# Side-chain swaps in a nanobody against a Penicillium Copia-like domain protein

The target was a retrotransposon Copia-like N-terminal domain-containing protein from Penicillium.

Target sequence: MDSESGHPKLIRTNYHSWRLDAEVQLIGIGALGIVEGTEPVPEIPITTRAAEITTYTQSVKDYRQAREKAIQWIWNHIHSDFHSIVAAVRRDPRDMWLELERRLDAVCPFHYDYNWINDELPEG

Starting nanobody (VHH): EVKLVESGGGLVQPGGSLRLSCAASGSTVSINDMGWYRQTPGKQRDLVADILIFGVINYGDSVKGRFTISRDNTKNTVYLQMNSLKPEDTAVYYCYGMDVRLYDYWGQGTQVTVSS

Modelled complex:
């Protein structure tokens, strides 16, 4: 069943098309950089002039708002069968995004690395 | 992991005062902002007061002039002095902290009850 926004929810068989749709929607709410890990955390200014403090305070508010929007969007656009997957990681949209990718994208670059890590231990 | 521990809650008569404190303990995480939120049953948590990394202080409209927030950075501890308490201040008060990477931390909450 589609979400209330009309976009299909993530299910086991639609990860690639779901991801493309999700990227478009996350751009539209200003959150894709948060999800992909490309949006830098606002830097604390070296000087404490009032204008710099005001700019920083607004940047923190905007960053946190985008992060919360991303979390809510992901939660509402995955099938309930996957809620346990995202709940098992830190409540952070980057972590949620990567965990969904790891579980559902067979061609994920980290997929090969996980297999080697799981199958081999350091010998010395 | 950072742990926030509240103390100072309790029962007080209208017009009375309470002082809440909250200490951040655990790993050596730098905490940018600290503050207090409160929640009554069935409602969202509302900002009571916070003190930001630069010393900027914000108060909720309903507590301005009655509550005072302060912070001891050497102890990673925040205090809330609550004066002229009213029955509508009755709530669970939660300590709040935000670290340098903007992750939130919440305490377990302390009950404040203002009643005759």
């Amino acid at each position: 069943m589609d979400s209330e926004s009309g976009h299909p929810k993530l299910i086991r068989t639609n990860y690639h098309s779901w991801r493309l749709d999700a990227e478009v929607q996350l751009i539209g709410i200003g959150a894709l950089g948060i999800v992909e890990g490309t949006e830098p955390v606002p830097e604390i200014p070296i000087t404490t002039r009032a204008a710099e403090i005001t700019t920083y305070t607004q940047s923190v508010k905007d960053y946190r708002q985008a992060r919360e929007k991303a979390i809510q969007w992901i939660w509402n656009h995955i099938h309930s069968d996957f809620h346990s997957i995202v709940a098992a990681v830190r409540r952070d949209p980057r972590d949620m995004w990567l965990e969904l990718e790891r579980r559902l994208d067979a061609v994920c670059p980290f997929h090969y690395d996980y297999n080697w890590i799981n199958d081999e231990l350091p010998e010395g | 992991e950072v742990k926030l521990v509240e103390s100072g809650g309790g029962l007080v008569q209208p017009g009375g005062s309470l002082r809440l404190s909250c200490a951040a303990s655990g790993s050596t995480v730098s905490i940018n902002d600290m503050g207090w939120y409160r929640q009554t049953p069935g409602k969202q948590r509302d900002l009571v007061a916070d003190i930001l990394i630069f010393g900027v202080i914000n108060y909720g409209d309903s507590v301005k002039g009655r509550f005072t927030i302060s912070r001891d950075n050497t102890k990673n501890t925040v205090y809330l002095q609550m004066n002229s308490l009213k029955p509508e201040d009755t709530a669970v008060y939660y300590c709040y902290g935000m670290d340098v990477r903007l992750y939130d931390y919440w305490g377990q909450g302390t009950q404040v009850t203002v009643s005759s």

The site combined a largely hydrophobic target loop, V41 to I46, with a helical face running from I53 and Y56 through V60 and Y63 to the basic R64 and R67. Target R90 to D92 lay alongside. The nanobody reached the I44 end through F54 in CDR2, and the basic end through M98, L102, Y103 and D104 in CDR3. Numbering is sequential along each chain, not by an antibody scheme.

All structures and effects described here came from computation, and none was measured in an experiment. Each round was compared with the reference, the best design up to that point.

## Round 1: F54N, Y96L and Y103D

Predicted affinity decreased with F54N, Y96L and Y103D. Binder F54 had rested against target I44, P45, I53 and Y56, Y103 had hydrogen-bonded to target D92, and Y96 had only grazed target R64. The variant could not be placed reliably, perhaps for lack of aromatic surface, and the starting design remained the reference.

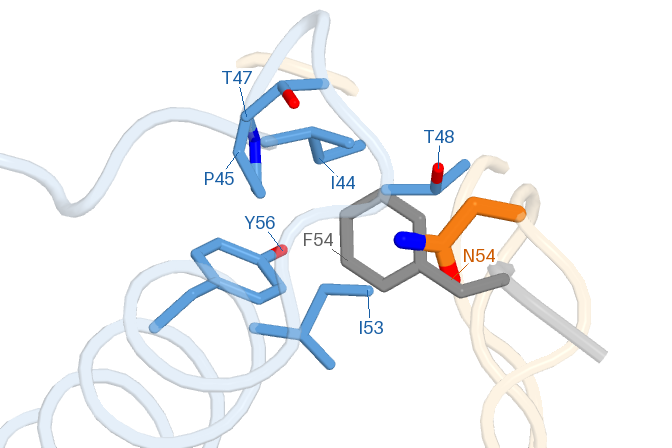
F54N near target I44, P45, I53 and Y56, with the old side chain gray, the new one orange and target residues blue. In every panel, a dashed line is a polar contact in that particular model; the description keeps to bonds found in a majority of the models.

## Round 2: F54Y and V100T

F54Y with V100T was expected to give a stronger binder, which became the reference. Tyrosine kept the ring against target I44, P45 and I53, exchanging Y56 for the small, polar T48. In CDR3, T100 only brushed target V41, as valine had. The contacts point toward position 54, but neither swap was tested alone.

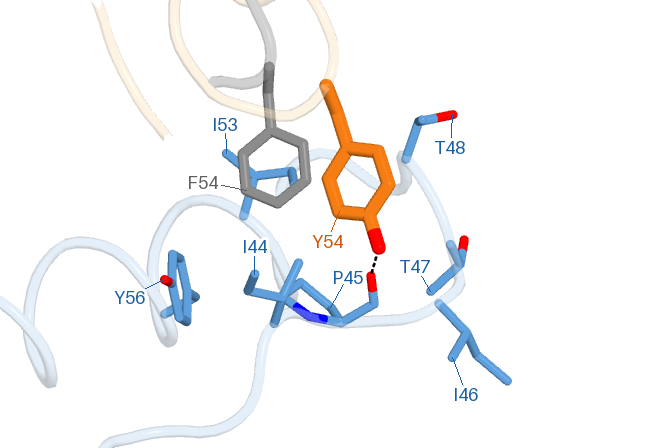
F54Y beside target I44, P45, T48, I53 and Y56.

## Round 3: V56E and Y103D

V56E and Y103D sharply decreased predicted affinity. Binder V56, in CDR2, had scarcely reached target I53, whereas Y103 in this reference lay against target R67 and hydrogen-bonded to the R91 backbone. No dependable pose emerged. Despite its complementary charge, aspartate may have been too short to replace tyrosine.

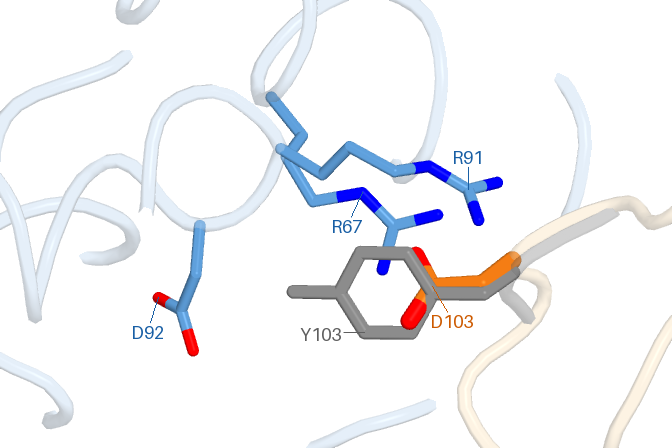
Y103D overlaid on the earlier pose, with target R67, R91 and D92.

## Round 4: R101Y and Y103N

The CDR3 swaps R101Y and Y103N were expected to make a much weaker binder. R101 had formed a backbone hydrogen bond with target R67, which another side chain could in principle preserve. Asparagine, however, removed the Y103 ring from that same arginine. Without a trustworthy model of the complex, the cause remained uncertain.

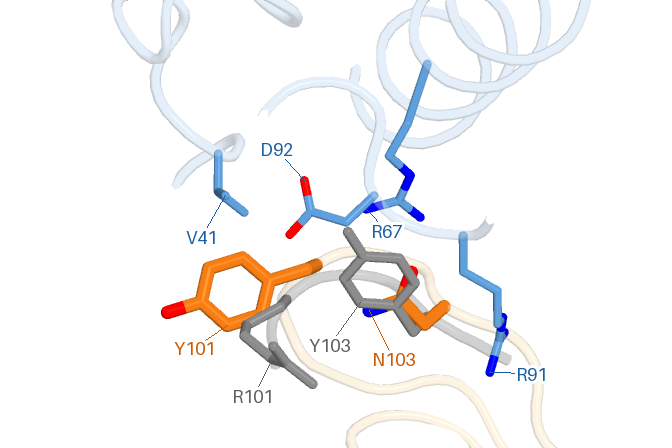
Y103N and R101Y on the earlier pose, near target V41, R67, R91 and D92.

## Round 5: T28S and L52F

With T28S and L52F, predicted affinity increased, and both were carried forward. Position 28 in CDR1 made no lasting contact before or after. L52 in CDR2 had made none either, but phenylalanine reached target I44, I53 and Y56, plausibly filling a hydrophobic gap. Nearby, binder N32 gained target I44 and binder V56 gained target I53, while Y54 moved from target I53 to I46.

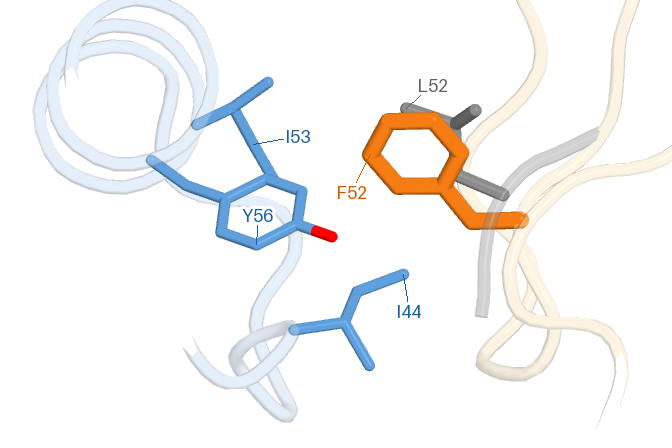
L52F among target I44, I53 and Y56, with the old binder laid onto the new pose.

## Round 6: M98L and L102V

Predicted affinity decreased greatly with M98L and L102V. In CDR3, M98 had covered target V60 and R64, and L102 had sat among target V41, P42, V60 and Y63. Both swaps kept hydrophobic character while shortening reach. The variant had no convincing pose, so its contacts could not explain the loss.

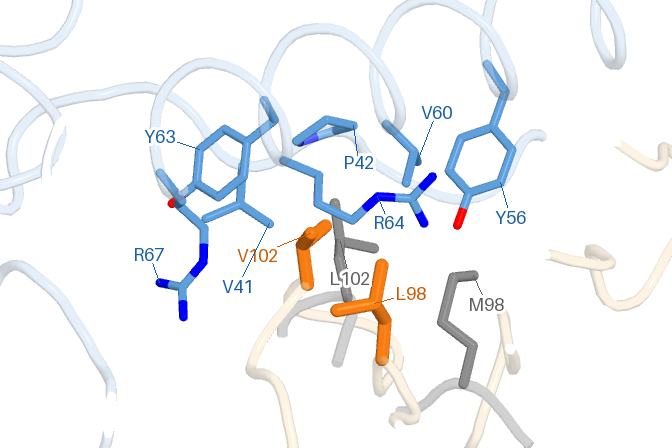
L102V and M98L with target V41, P42, V60, Y63 and R64.

## Round 7: M98E and R101T

M98E and R101T gave what was expected to be a far weaker binder. The charges looked favorable: E98 formed salt bridges with target R64 and R67, and T101 removed a positive charge near target R90. Yet the nanobody shifted, and its F52 lost target I44 and I53. The new ion pairs apparently did not repay the lost hydrophobic packing.

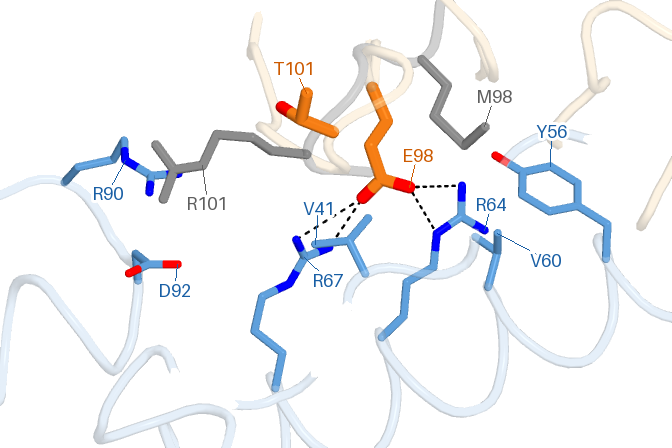
M98E and R101T near target V41, V60, R64, R67 and R90.

## Round 8: N32Y, F52M and Y103F

A large decrease in predicted affinity followed N32Y, F52M and Y103F. Y32 still met target I44, but the pose changed, and M52 lay on target T57 and V60, away from the patch phenylalanine had occupied. F103, lacking a hydroxyl, lost the hydrogen bonds to the target's R91 backbone and D92. Either end of the interface could have been responsible.

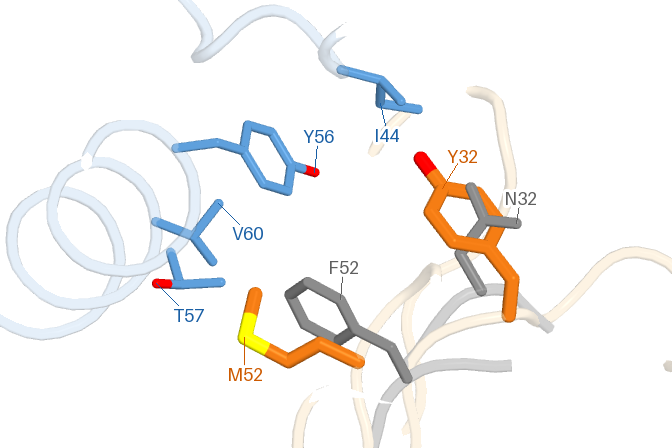
F52M and N32Y near target I44, Y56, T57 and V60, with the old binder on the new pose.

## Round 9: I31L and Y54F

The variant carrying I31L and Y54F was expected to bind much more weakly. I31 in CDR1 had no persistent target contact, while Y54 had lined target I44, P45 and I46. No reliable pose was found. Reversing the earlier tyrosine swap or reshaping CDR1 may have mattered, but the contacts did not explain so large an effect.

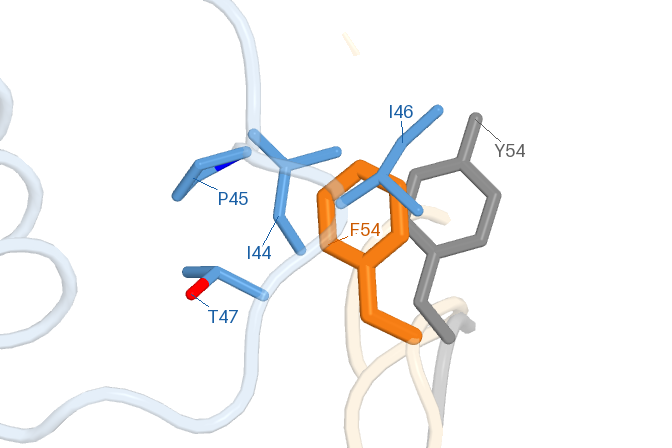
Y54F overlaid on the earlier pose, beside target I44 to T47.

## Round 10: D33S, M98L and L102V

Together, D33S, M98L and L102V increased predicted affinity and became the new reference. L98 retained target V60, and V102 fitted among target V41, V60, Y63 and R64, keeping the backbone hydrogen bond to R67. Binder V56 gained target A50 and D104 gained packing against target R64, although Y54 lost target I44.

This variant differed from that of round 6 only by D33S, so that CDR1 swap made the difference in this background. Neither aspartate nor serine held a steady target contact, which suggests an indirect effect, perhaps on loop shape or local charge.

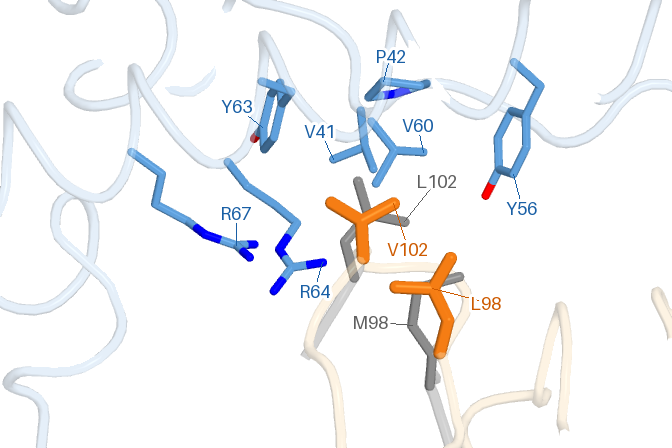
L102V and M98L against target V41, V60, Y63, R64 and R67.

## Round 11: N32I, Y54D and Y103D

N32I, Y54D and Y103D decreased predicted affinity steeply. I32 lost asparagine's hydrogen bond to target Y56, D54 left target P45 and I46 for T57, and D103 paired with target R90. In the shifted pose, binder F52 abandoned target I44, I53 and Y56. As in round 7, added ion pairing seemed a poor exchange for that packing.

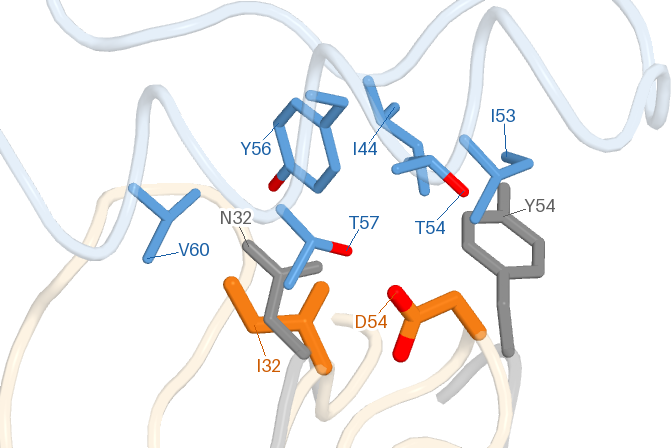
Y54D and N32I near target I44, Y56, T57 and V60, with the old binder on the new pose.

## Round 12: I53L and D104P

I53L and D104P were expected to yield a much weaker binder. The nanobody's I53 had touched target I44, but leucine made no stable contact. Proline removed the D104 salt bridge to target R64, only skimmed R67, and may have constrained CDR3. Binder F52 also lost target I44 and I53.

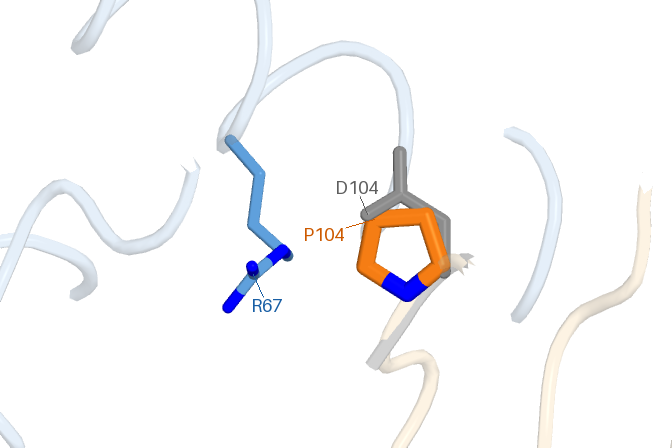
D104P beside target R67, with the old binder laid onto the new pose.

## Round 13: N32D and F52L

After N32D and F52L, predicted affinity was far lower. D32 stayed against target I44 but no longer hydrogen-bonded to target Y56. L52 touched target P45 and Y56, missing I44 and I53, and binder V56 lost target T48 and A50. Leucine again seemed unable to span the patch covered by the ring.

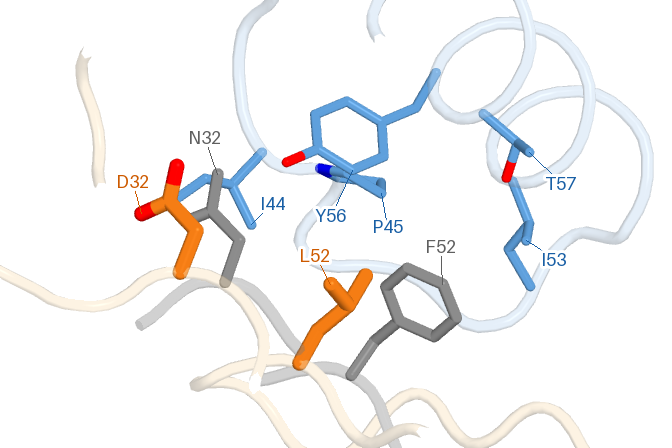
F52L and N32D with target I44, P45, I53 and Y56.

## Round 14: L98N, T100D and Y103L

The CDR3 swaps L98N, T100D and Y103L greatly decreased predicted affinity. L98 had covered target V60, T100 had lain at the edge of target V41 and P42, and Y103 had engaged target R67 and R91. The variant's placement was uncertain, but polar groups would probably suit those valines poorly, and leucine could not supply tyrosine's hydroxyl.

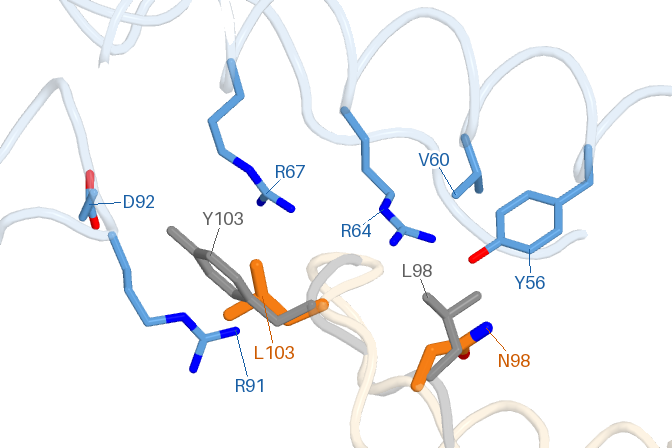
Y103L and L98N on the earlier pose, near target V60, R64, R67 and R91.

## Round 15: N32I, V102D and Y103W

With N32I, V102D and Y103W, the nanobody was expected to be a far weaker binder. No credible pose resulted. In the old arrangement, D102 would have buried a charge among target V41, V60 and Y63, while the other swaps put the hydrogen bonds to target Y56 and R91 at risk.

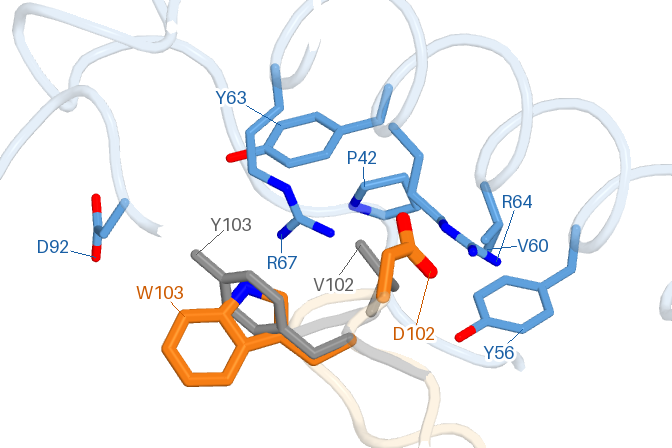
V102D and Y103W on the earlier pose, with target V60, Y63, R67 and D92.

## Round 16: N32Y, F52Y and V102F

N32Y, F52Y and V102F brought a large decrease in predicted affinity. Binder N32 and F52 had shared target I44 and Y56, and V102 had nestled between target V41 and the helix. Every swap added bulk, so crowding was a plausible cause, though no firm pose was available to show it.

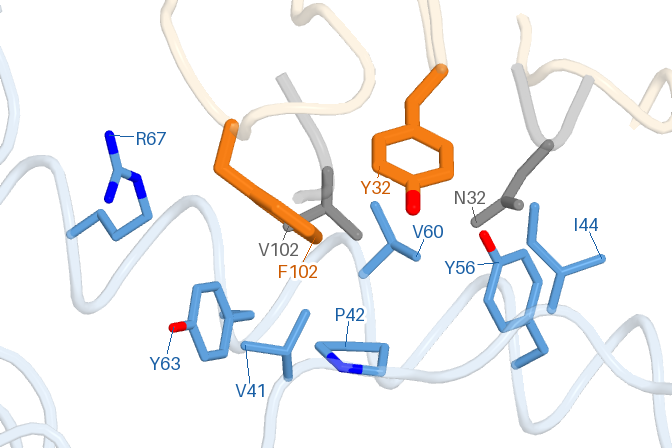
V102F and N32Y near target V41, I44, Y56, V60 and Y63.

## Round 17: N32Y and R101Q

Predicted affinity decreased sharply with N32Y and R101Q. Q101 preserved the backbone hydrogen bond to target R67. Y32 lay against target I44 and Y56 without asparagine's hydrogen bond, while binder F52 lost both residues and binder I53 lost target I44. The new ring may have displaced its CDR2 neighbors.

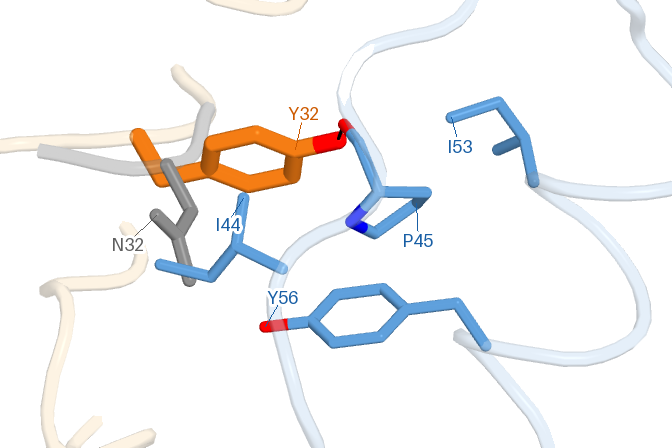
N32Y beside target I44, P45, I53 and Y56.

## Round 18: F52Q, V56P and D104N

F52Q, V56P and D104N were expected to produce a much weaker binder. Glutamine replaced the ring on the hydrophobic patch, proline replaced a valine touching target T48, A50 and I53, and asparagine removed the charge paired with target R64. The complex could not be modelled with confidence, possibly because both CDR2 and CDR3 were disturbed.

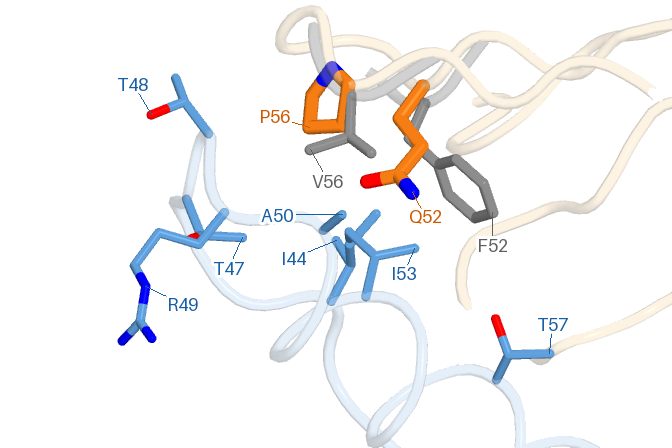
V56P and F52Q on the earlier pose, near target I44, T48, A50 and I53.

## What this target wants from a binder

The best design was the reference from round 10, carrying T28S, D33S, L52F, F54Y, M98L, V100T and L102V. It was expected to be a far stronger binder than the start, and its interface was modelled with confidence.

Final sequence: EVKLVESGGGLVQPGGSLRLSCAASGSSVSINSMGWYRQTPGKQRDLVADIFIYGVINYGDSVKGRFTISRDNTKNTVYLQMNSLKPEDTAVYYCYGLDTRVYDYWGQGTQVTVSS

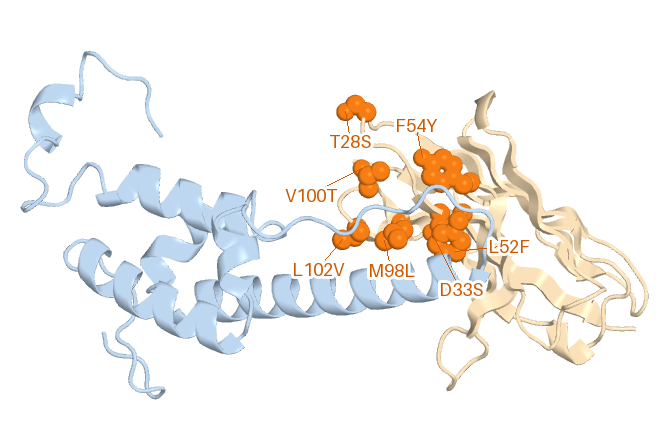
The final complex, with the target pale blue, the binder pale orange and side chains that differ from the start as orange spheres.

In CDR2, the predictions favored hydrophobic cover: phenylalanine at 52 across target I44, I53 and Y56, isoleucine at 53 on target I44, tyrosine at 54 along target P45 and I46, and valine at 56 against target T48, A50 and I53. In CDR1 they favored small, neutral, polar residues, with N32 hydrogen-bonding to target Y56 and S33 apparently acting indirectly.

In CDR3, they favored aliphatic residues at 98 and 102 around target V60, with the leucine and valine pair succeeding only alongside S33. Binder residues 101 and 102 held target R67 through backbone hydrogen bonds, tyrosine at 103 offered both a ring and a hydrogen bond to target R91, and aspartate at 104 paired with target R64.

The predictions disfavored variants that added bulk at 32, removed the rings at 52, 54 or 103, or introduced acidic residues, even where these formed salt bridges with the target's arginines. Because the swaps came in groups, these preferences describe combinations more securely than single residues.